# Editing a nanobody against a YdhG-like protein

The target is a YdhG-like domain-containing protein from the Terrabacteria group. Its binding site spans strands, loops and parts of helices, and mixes aromatic and aliphatic side chains with polar groups and several lysines.

Target sequence: MEKYNSFEEYIKPQSQRGREMLIELRSLILEAAPNVIESMGYGSPAFDLIPNAKLNDKIMLGGFKNHVSFYPHKDTIKVFKEELIPYKVLESTIQFSYKKDIPKDLVKRMVIHRFNKVNQK

Starting nanobody: QVQLVESGGGLVQAGGSLRLSCAVSGRTSSIYTMGWFRQAPGKEREFVATINLSDDITLYADSVKGRFTISRDTAKNMVFLQMNSLKIEDTALYYCAVRNEDASSPQVFPDLFSYWGQGTQVTVSS

A model of the two together, with the target as the first chain:
Amino acid sequence: MEKYNSFEEYIKPQSQRGREMLIELRSLILEAAPNVIESMGYGSPAFDLIPNAKLNDKIMLGGFKNHVSFYPHKDTIKVFKEELIPYKVLESTIQFSYKKDIPKDLVKRMVIHRFNKVNQK
Amino acid sequence: QVQLVESGGGLVQAGGSLRLSCAVSGRTSSIYTMGWFRQAPGKEREFVATINLSDDITLYADSVKGRFTISRDTAKNMVFLQMNSLKIEDTALYYCAVRNEDASSPQVFPDLFSYWGQGTQVTVSS
């Protein structure tokens, strides 16, 4: 059973700052890769990089108590590791603290990289 | 701070069933999500099923939905995976994992789980 069936349902219980950041990340993803398909992957906002995408072929977002998480895939995180030094990064996760601005250009470049990687030419 | 021990793996014929168990000990009051992940040889660790302890909402990977059921026994600090209609492609090392960070929705990525068991092998034969 999935808890949320749309982006709008997902952000409704989020804090004001969380909603703002999730909306901004959504905008950046759609701007960078306008051909992705929005979905709700496992109860969280997802952007399918190909039709019928499995988890590995989705970019995803998550809302948390004090940050939002961006999931561009571990391969993309590895490529951008030097530019990600100012942020809290796990293997598959970049955490954007509510106390900082989203790095708009970096996010878009990561989205483009992941989209191209999955769609290879 | 949290220890997990899986059991119940083994060799089973395709179409058969197994029930995996995970005993959880230590500082269990901080656990928000429990889950099962698996890793087949040459593949990356993948999500199988998770359960949110606050509302008992469950998530399943598409490949196991309808065949596997995650459940828990709060009194015994245990989580279970009932695996029915097993297929050869279900062959993998199965891990129990827990997440101790609060989240507004279930998350399925392995790197969001703080504590892991050693794994129990499930082998499905034709």

All structures and binding effects described here are computed, not measured. Residues are numbered sequentially along each chain, without an antibody numbering scheme. Each design makes one edit to the incumbent, the best nanobody so far.

## 1. T58H

Q: What does T58H do in CDR2?

A: Predicted affinity is about the same, so the starting nanobody remains the incumbent. T58 forms a backbone-to-backbone hydrogen bond with target M1, whereas histidine makes no lasting contact. That bond to the very end of the target chain seems to contribute little.

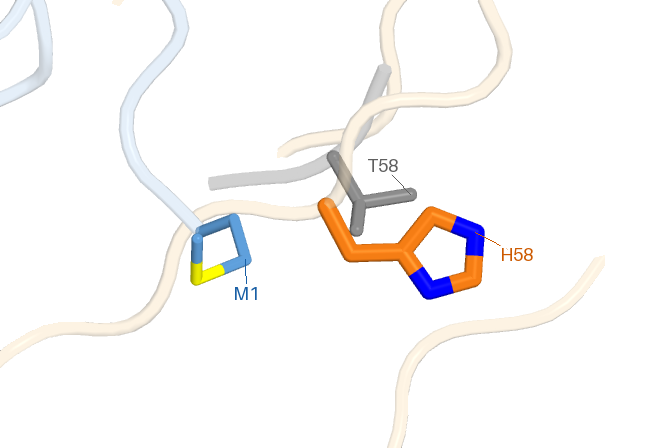
T58H beside target M1, with the old side chain in gray, the new one in orange and the target in blue. Throughout, dashed lines are the polar contacts of just the one model drawn; only those that persist from model to model count as bonds in the text.

## 2. S105G

Q: How does S105G, in CDR3, fare?

A: This design is predicted to bind more tightly and becomes the incumbent. Serine hydrogen-bonds to target Y10 and S44, while glycine only grazes these residues and G62, G63 and F64. Binder F109 also gains packing against target S92. Replacing serine may let the loop settle better, though the local contacts do not explain the gain.

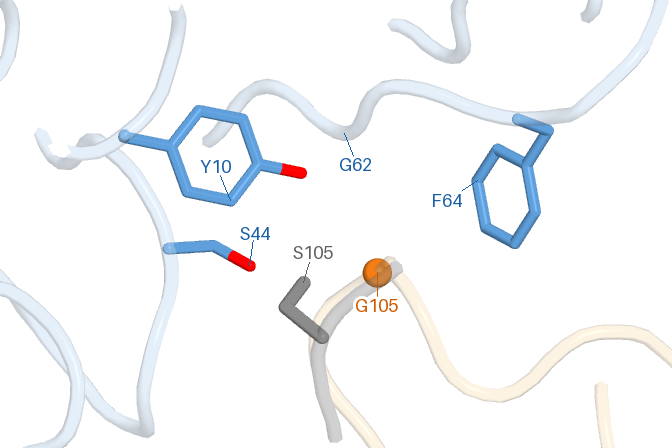
S105G near target Y10, S44, G62 and F64, with the old binder laid onto the new pose.

## 3. L59F

Q: What happens when L59F puts an aromatic ring in CDR2?

A: Predicted affinity is higher, and the edit is carried forward with S105G. Both side chains rest against target Y42, but a flat phenyl ring may match the tyrosine better than branched leucine does. The gain comes despite the loss of a salt bridge between binder D55 and target K3.

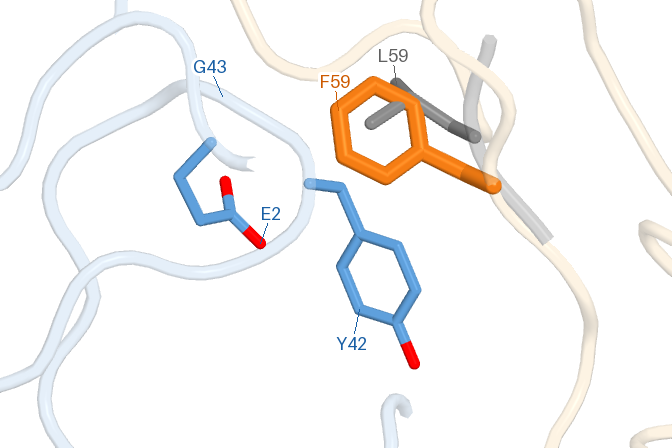
L59F with target E2, Y42 and G43.

## 4. E101Y

Q: What comes of E101Y, which trades a CDR3 charge for a ring?

A: The design is predicted to bind more weakly and is set aside. Neither residue holds a steady contact with the target, so the effect is probably indirect. The backbone hydrogen bonds that G105 makes to target Y10 and S44 in the incumbent disappear. This may outweigh the restored salt bridge from binder D55 to target K3 and new packing of binder F59 against target G43.

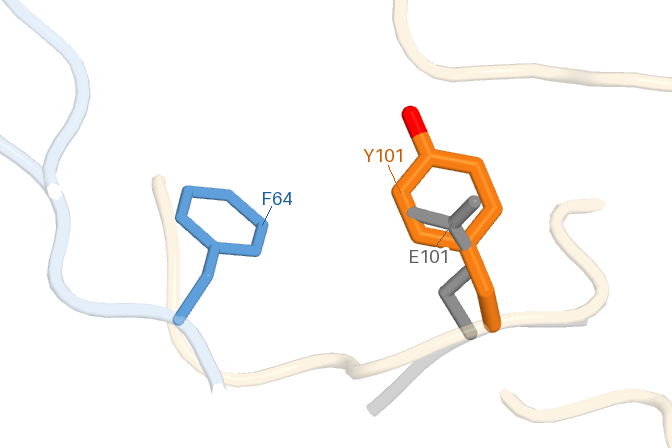
E101Y with target F64.

## 5. F59W

Q: How does the larger ring of F59W compare in CDR2?

A: Predicted affinity hardly moves, and F59 stays. Tryptophan keeps the contact with target Y42 and extends to G43. Phenylalanine appears to supply the useful packing already.

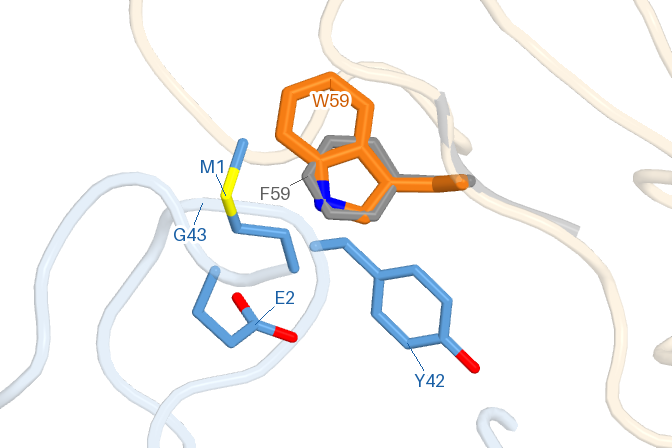
F59W with target M1, E2, Y42 and G43.

## 6. P106W

Q: What is the effect of P106W in CDR3?

A: Predicted affinity is lower, so proline is kept. P106 nestles against target S44, M60 and Y71, whereas tryptophan merely skims Y42, G43 and S44. Binder G105 loses its bond to target Y10, and binder F109 leaves target S92, although binder E101 and A103 gain contact with target F64. The bulky ring probably cannot use the space that proline fills.

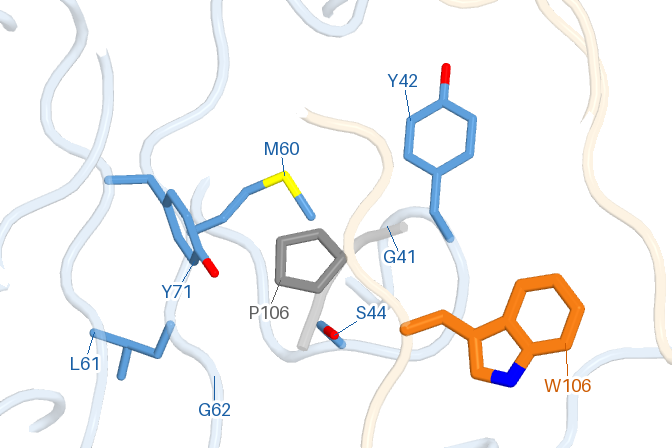
P106W among target residues including Y42, S44, M60 and Y71.

## 7. G105M

Q: What if G105M gives this CDR3 position a long side chain?

A: The design is predicted to bind about as tightly as the incumbent, which stands. Methionine lies against target K3 and G43 and keeps the backbone bond to Y10, but not the one to S44. Binder F109 also loses contact with target S92. Gains and losses may cancel, and small size alone does not seem to explain glycine's advantage over serine.

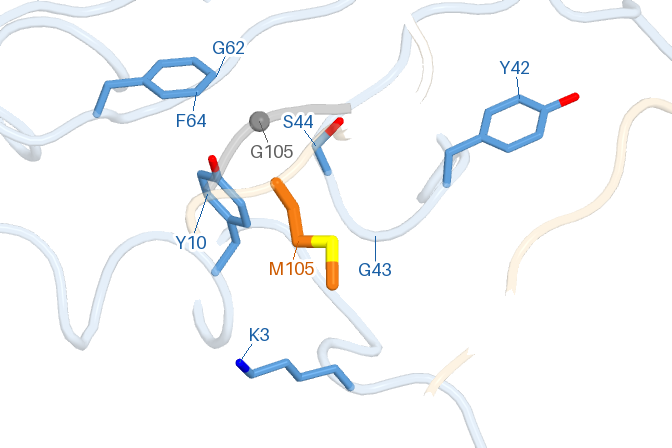
G105M among target residues including K3, Y10, G43 and S44.

## 8. D111F

Q: How does the nanobody respond to D111F in CDR3?

A: It is predicted to bind far more weakly, and the edit is dropped. Aspartate sits against the target loop at L90, E91 and S92, hydrogen-bonding to the backbone of E91, S92 and T93 and to the T93 side chain. Phenylalanine touches target Y71, L90 and T93 but cannot form those bonds, which probably accounts for much of the loss. Binder F109 also parts from target L55.

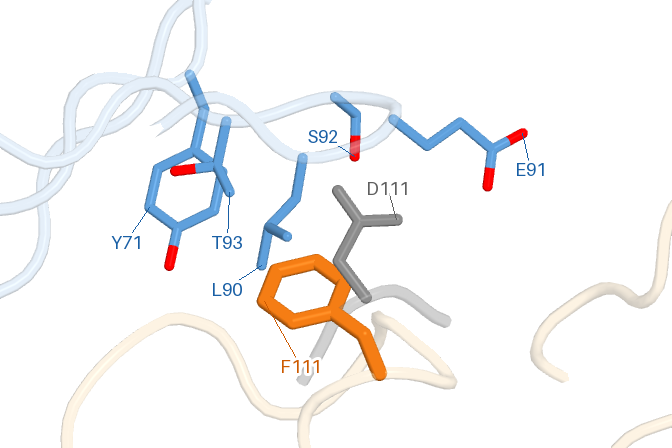
D111F with target Y71, L90, E91, S92 and T93.

## 9. I57L

Q: Does I57L, in CDR2, make a difference?

A: Predicted affinity is essentially unchanged, so I57 remains. Both isomers lie against target K3, whose long side chain offers a hydrocarbon surface as well as a charge. This contact seems indifferent to where the binder's side chain branches.

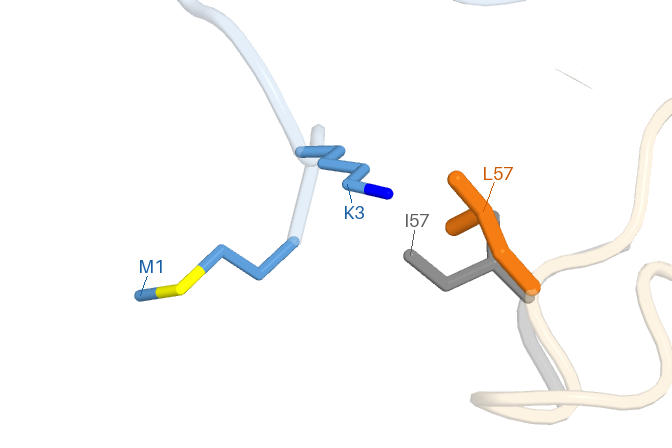
I57L with target M1 and K3.

## 10. D111N

Q: What happens when D111N turns this CDR3 acid into an amide?

A: The result is lower predicted affinity, and aspartate stays. Although similar in shape, asparagine retains only the packing against target L90, without the loop hydrogen bonds. Binder F59 gains packing against target G43, while binder E44 loses its packing against target K74. Removing a negative charge near target E91 might be expected to help, but the carboxylate's ability to accept hydrogen bonds appears to matter more.

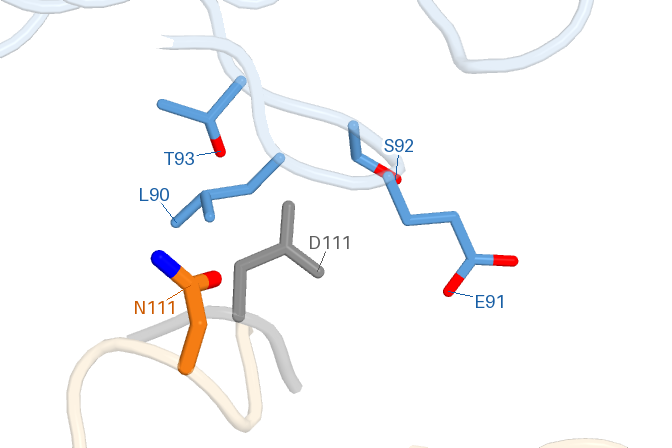
D111N with target L90, E91, S92 and T93.

## 11. V108Y

Q: How does V108Y fare in CDR3?

A: Predicted affinity is far lower, and the incumbent is retained. Valine fits against target Y42 and L55. With tyrosine, the nanobody cannot be placed reliably on the target, so its contacts are unknown. Crowding of a snug hydrophobic patch is a plausible but uncertain explanation.

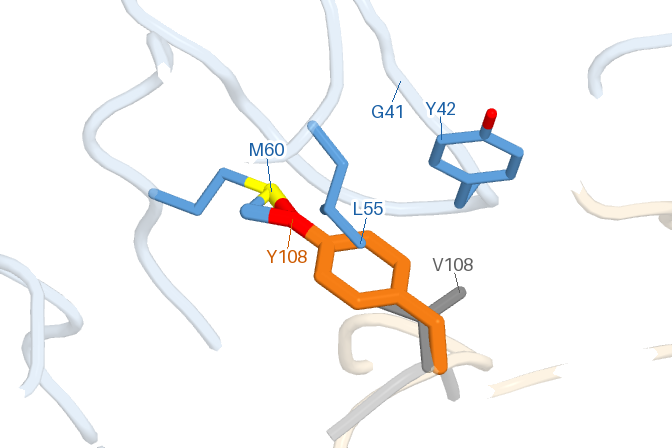
V108Y with target G41, Y42, L55 and M60.

## 12. D111L

Q: What does the aliphatic side chain of D111L do in CDR3?

A: This design is predicted to bind much more weakly and is discarded. Leucine touches only target L90 and gives up aspartate's hydrogen bonds. Binder G105 loses its bond to target S44, and binder F109 leaves target L55. New contacts from binder I57 to target M1 and E2, and from binder Q107 to target Y42, apparently cannot compensate. The target loop seems to need a polar partner.

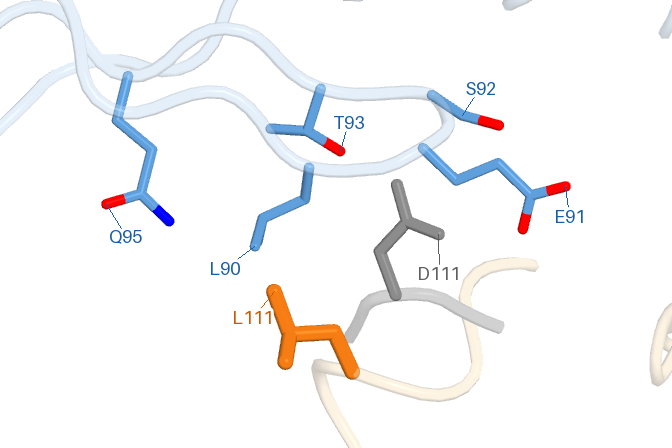
D111L with target L90, E91, S92, T93 and Q95.

## 13. P106Y

Q: What follows from P106Y in CDR3?

A: Predicted affinity is lower, leaving proline in place. Tyrosine hydrogen-bonds to target K3, lies against K3, Y4 and G43, and bonds through its backbone to S44, but abandons M60 and Y71. Binder D55, F59 and E101 gain contacts, while G105 and F109 lose some. As with tryptophan, the new contacts seem a poor substitute for proline's compact fit and backbone rigidity.

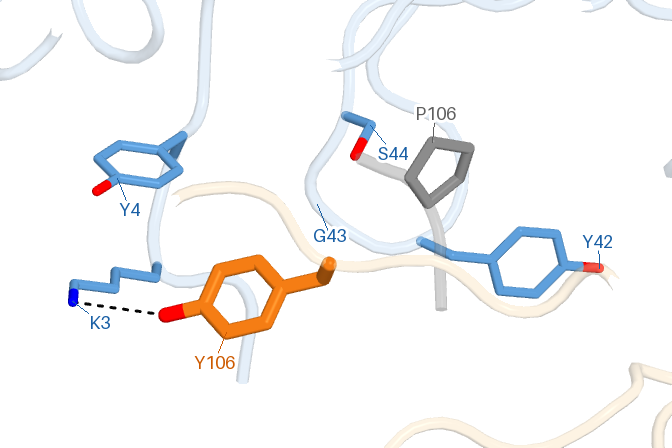
P106Y near target K3, Y4, Y42, G43 and S44, with the old binder laid onto the new pose.

## 14. I57M

Q: How does the more flexible side chain of I57M compare in CDR2?

A: Predicted affinity is much the same, and isoleucine is kept. Packing shifts from target K3 to M1 and E2, while the backbone bond to target Y10 passes from binder G105 to S104. The target's N-terminus appears to accept several nonpolar shapes about equally.

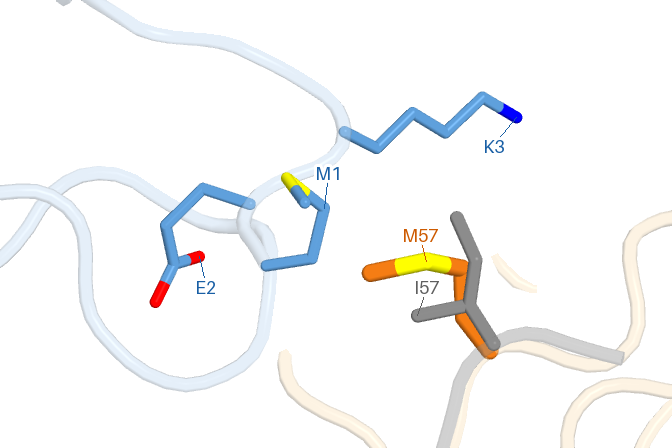
I57M with target M1, E2 and K3.

## 15. F109L

Q: What if F109L removes a ring from CDR3?

A: The design is predicted to bind about as tightly, so the incumbent holds. Phenylalanine contacts target L55, M60, Y71 and S92, of which leucine keeps M60 and Y71. Binder Q107 gains a backbone bond to target Y42 as binder G105 loses its bond to target S44. Hydrophobic cover of M60 and Y71 may be enough here.

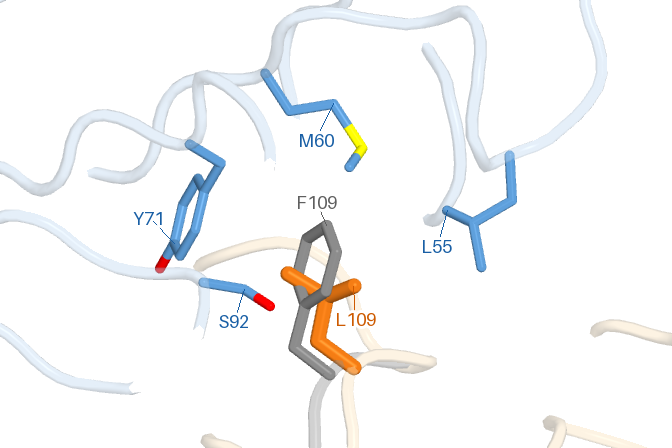
F109L with target L55, M60, Y71 and S92.

## 16. S104N

Q: What is the effect of S104N in CDR3?

A: The design is predicted to bind more tightly and becomes the incumbent. Asparagine preserves serine's hydrogen bond to the backbone of target G63 and adds packing against F64. Its own backbone takes over the bonds to target Y10 and S44 from binder G105. Binder F59, D102 and D111 gain contacts with target G43, F64 and S92 respectively, though binder E44 loses packing against target K74. The longer polar side chain may seat the whole loop better.

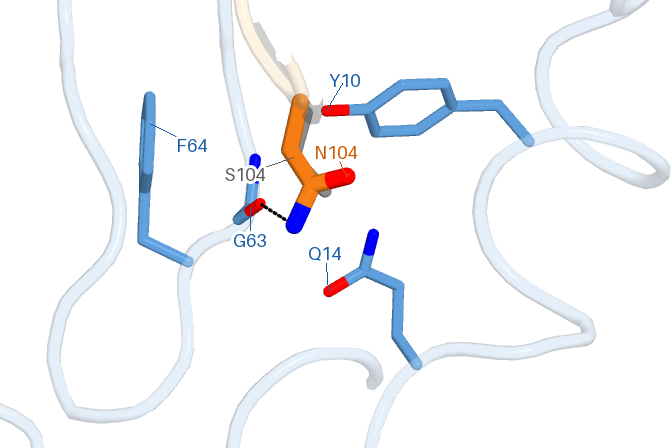
S104N with target Y10, Q14, G63 and F64.

## 17. E101Y

Q: How does E101Y fare in CDR3 with N104 present?

A: Predicted affinity is again lower, and E101 stays. Neither side chain has a persistent target contact, yet binder N104 loses its backbone bonds to target Y10 and S44, and binder D111 loses a bond to target S92. The repeated loss at Y10 and S44 suggests that position 101 influences the loop's shape.

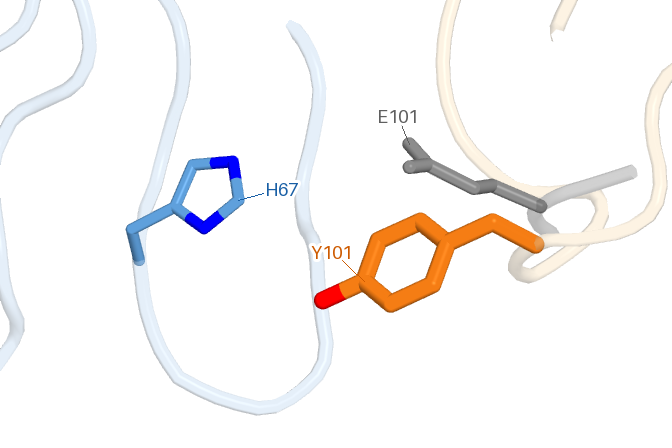
E101Y with target H67.

## The best design

Design 16, which combines S105G, L59F and S104N, is the best overall. It is predicted to bind far more tightly than the starting nanobody, and its interface is modelled with confidence.

Final sequence: QVQLVESGGGLVQAGGSLRLSCAVSGRTSSIYTMGWFRQAPGKEREFVATINLSDDITFYADSVKGRFTISRDTAKNMVFLQMNSLKIEDTALYYCAVRNEDANGPQVFPDLFSYWGQGTQVTVSS

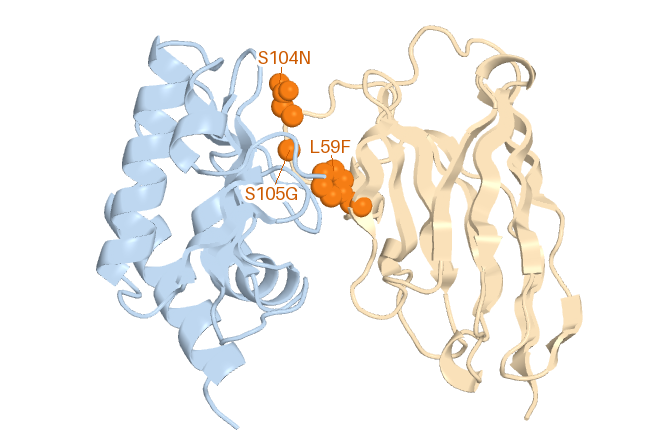
The whole final complex, with the target in pale blue, the binder in pale orange and the side chains changed by L59F, S104N and S105G as orange spheres.

## What this target wants

The predictions favor an interface carried mainly by CDR3, with compact hydrophobic residues between polar anchors. On one side, binder N104 bonds to target Y10, S44 and G63, and glycine or methionine is preferred to serine at neighboring position 105. On the other, binder D111 offers a carboxylate to the target loop around S92. Between them, binder P106 and either phenylalanine or leucine at 109 cover target M60 and Y71, while binder V108 meets target Y42 and L55.

In CDR2, the predictions favor an aromatic residue at 59 against target Y42, and they tolerate the edits tried at 57 and 58. They argue against large aromatics at 106, tyrosine at 101 or 108, and loss of the aspartate at 111, above all to a hydrophobic side chain.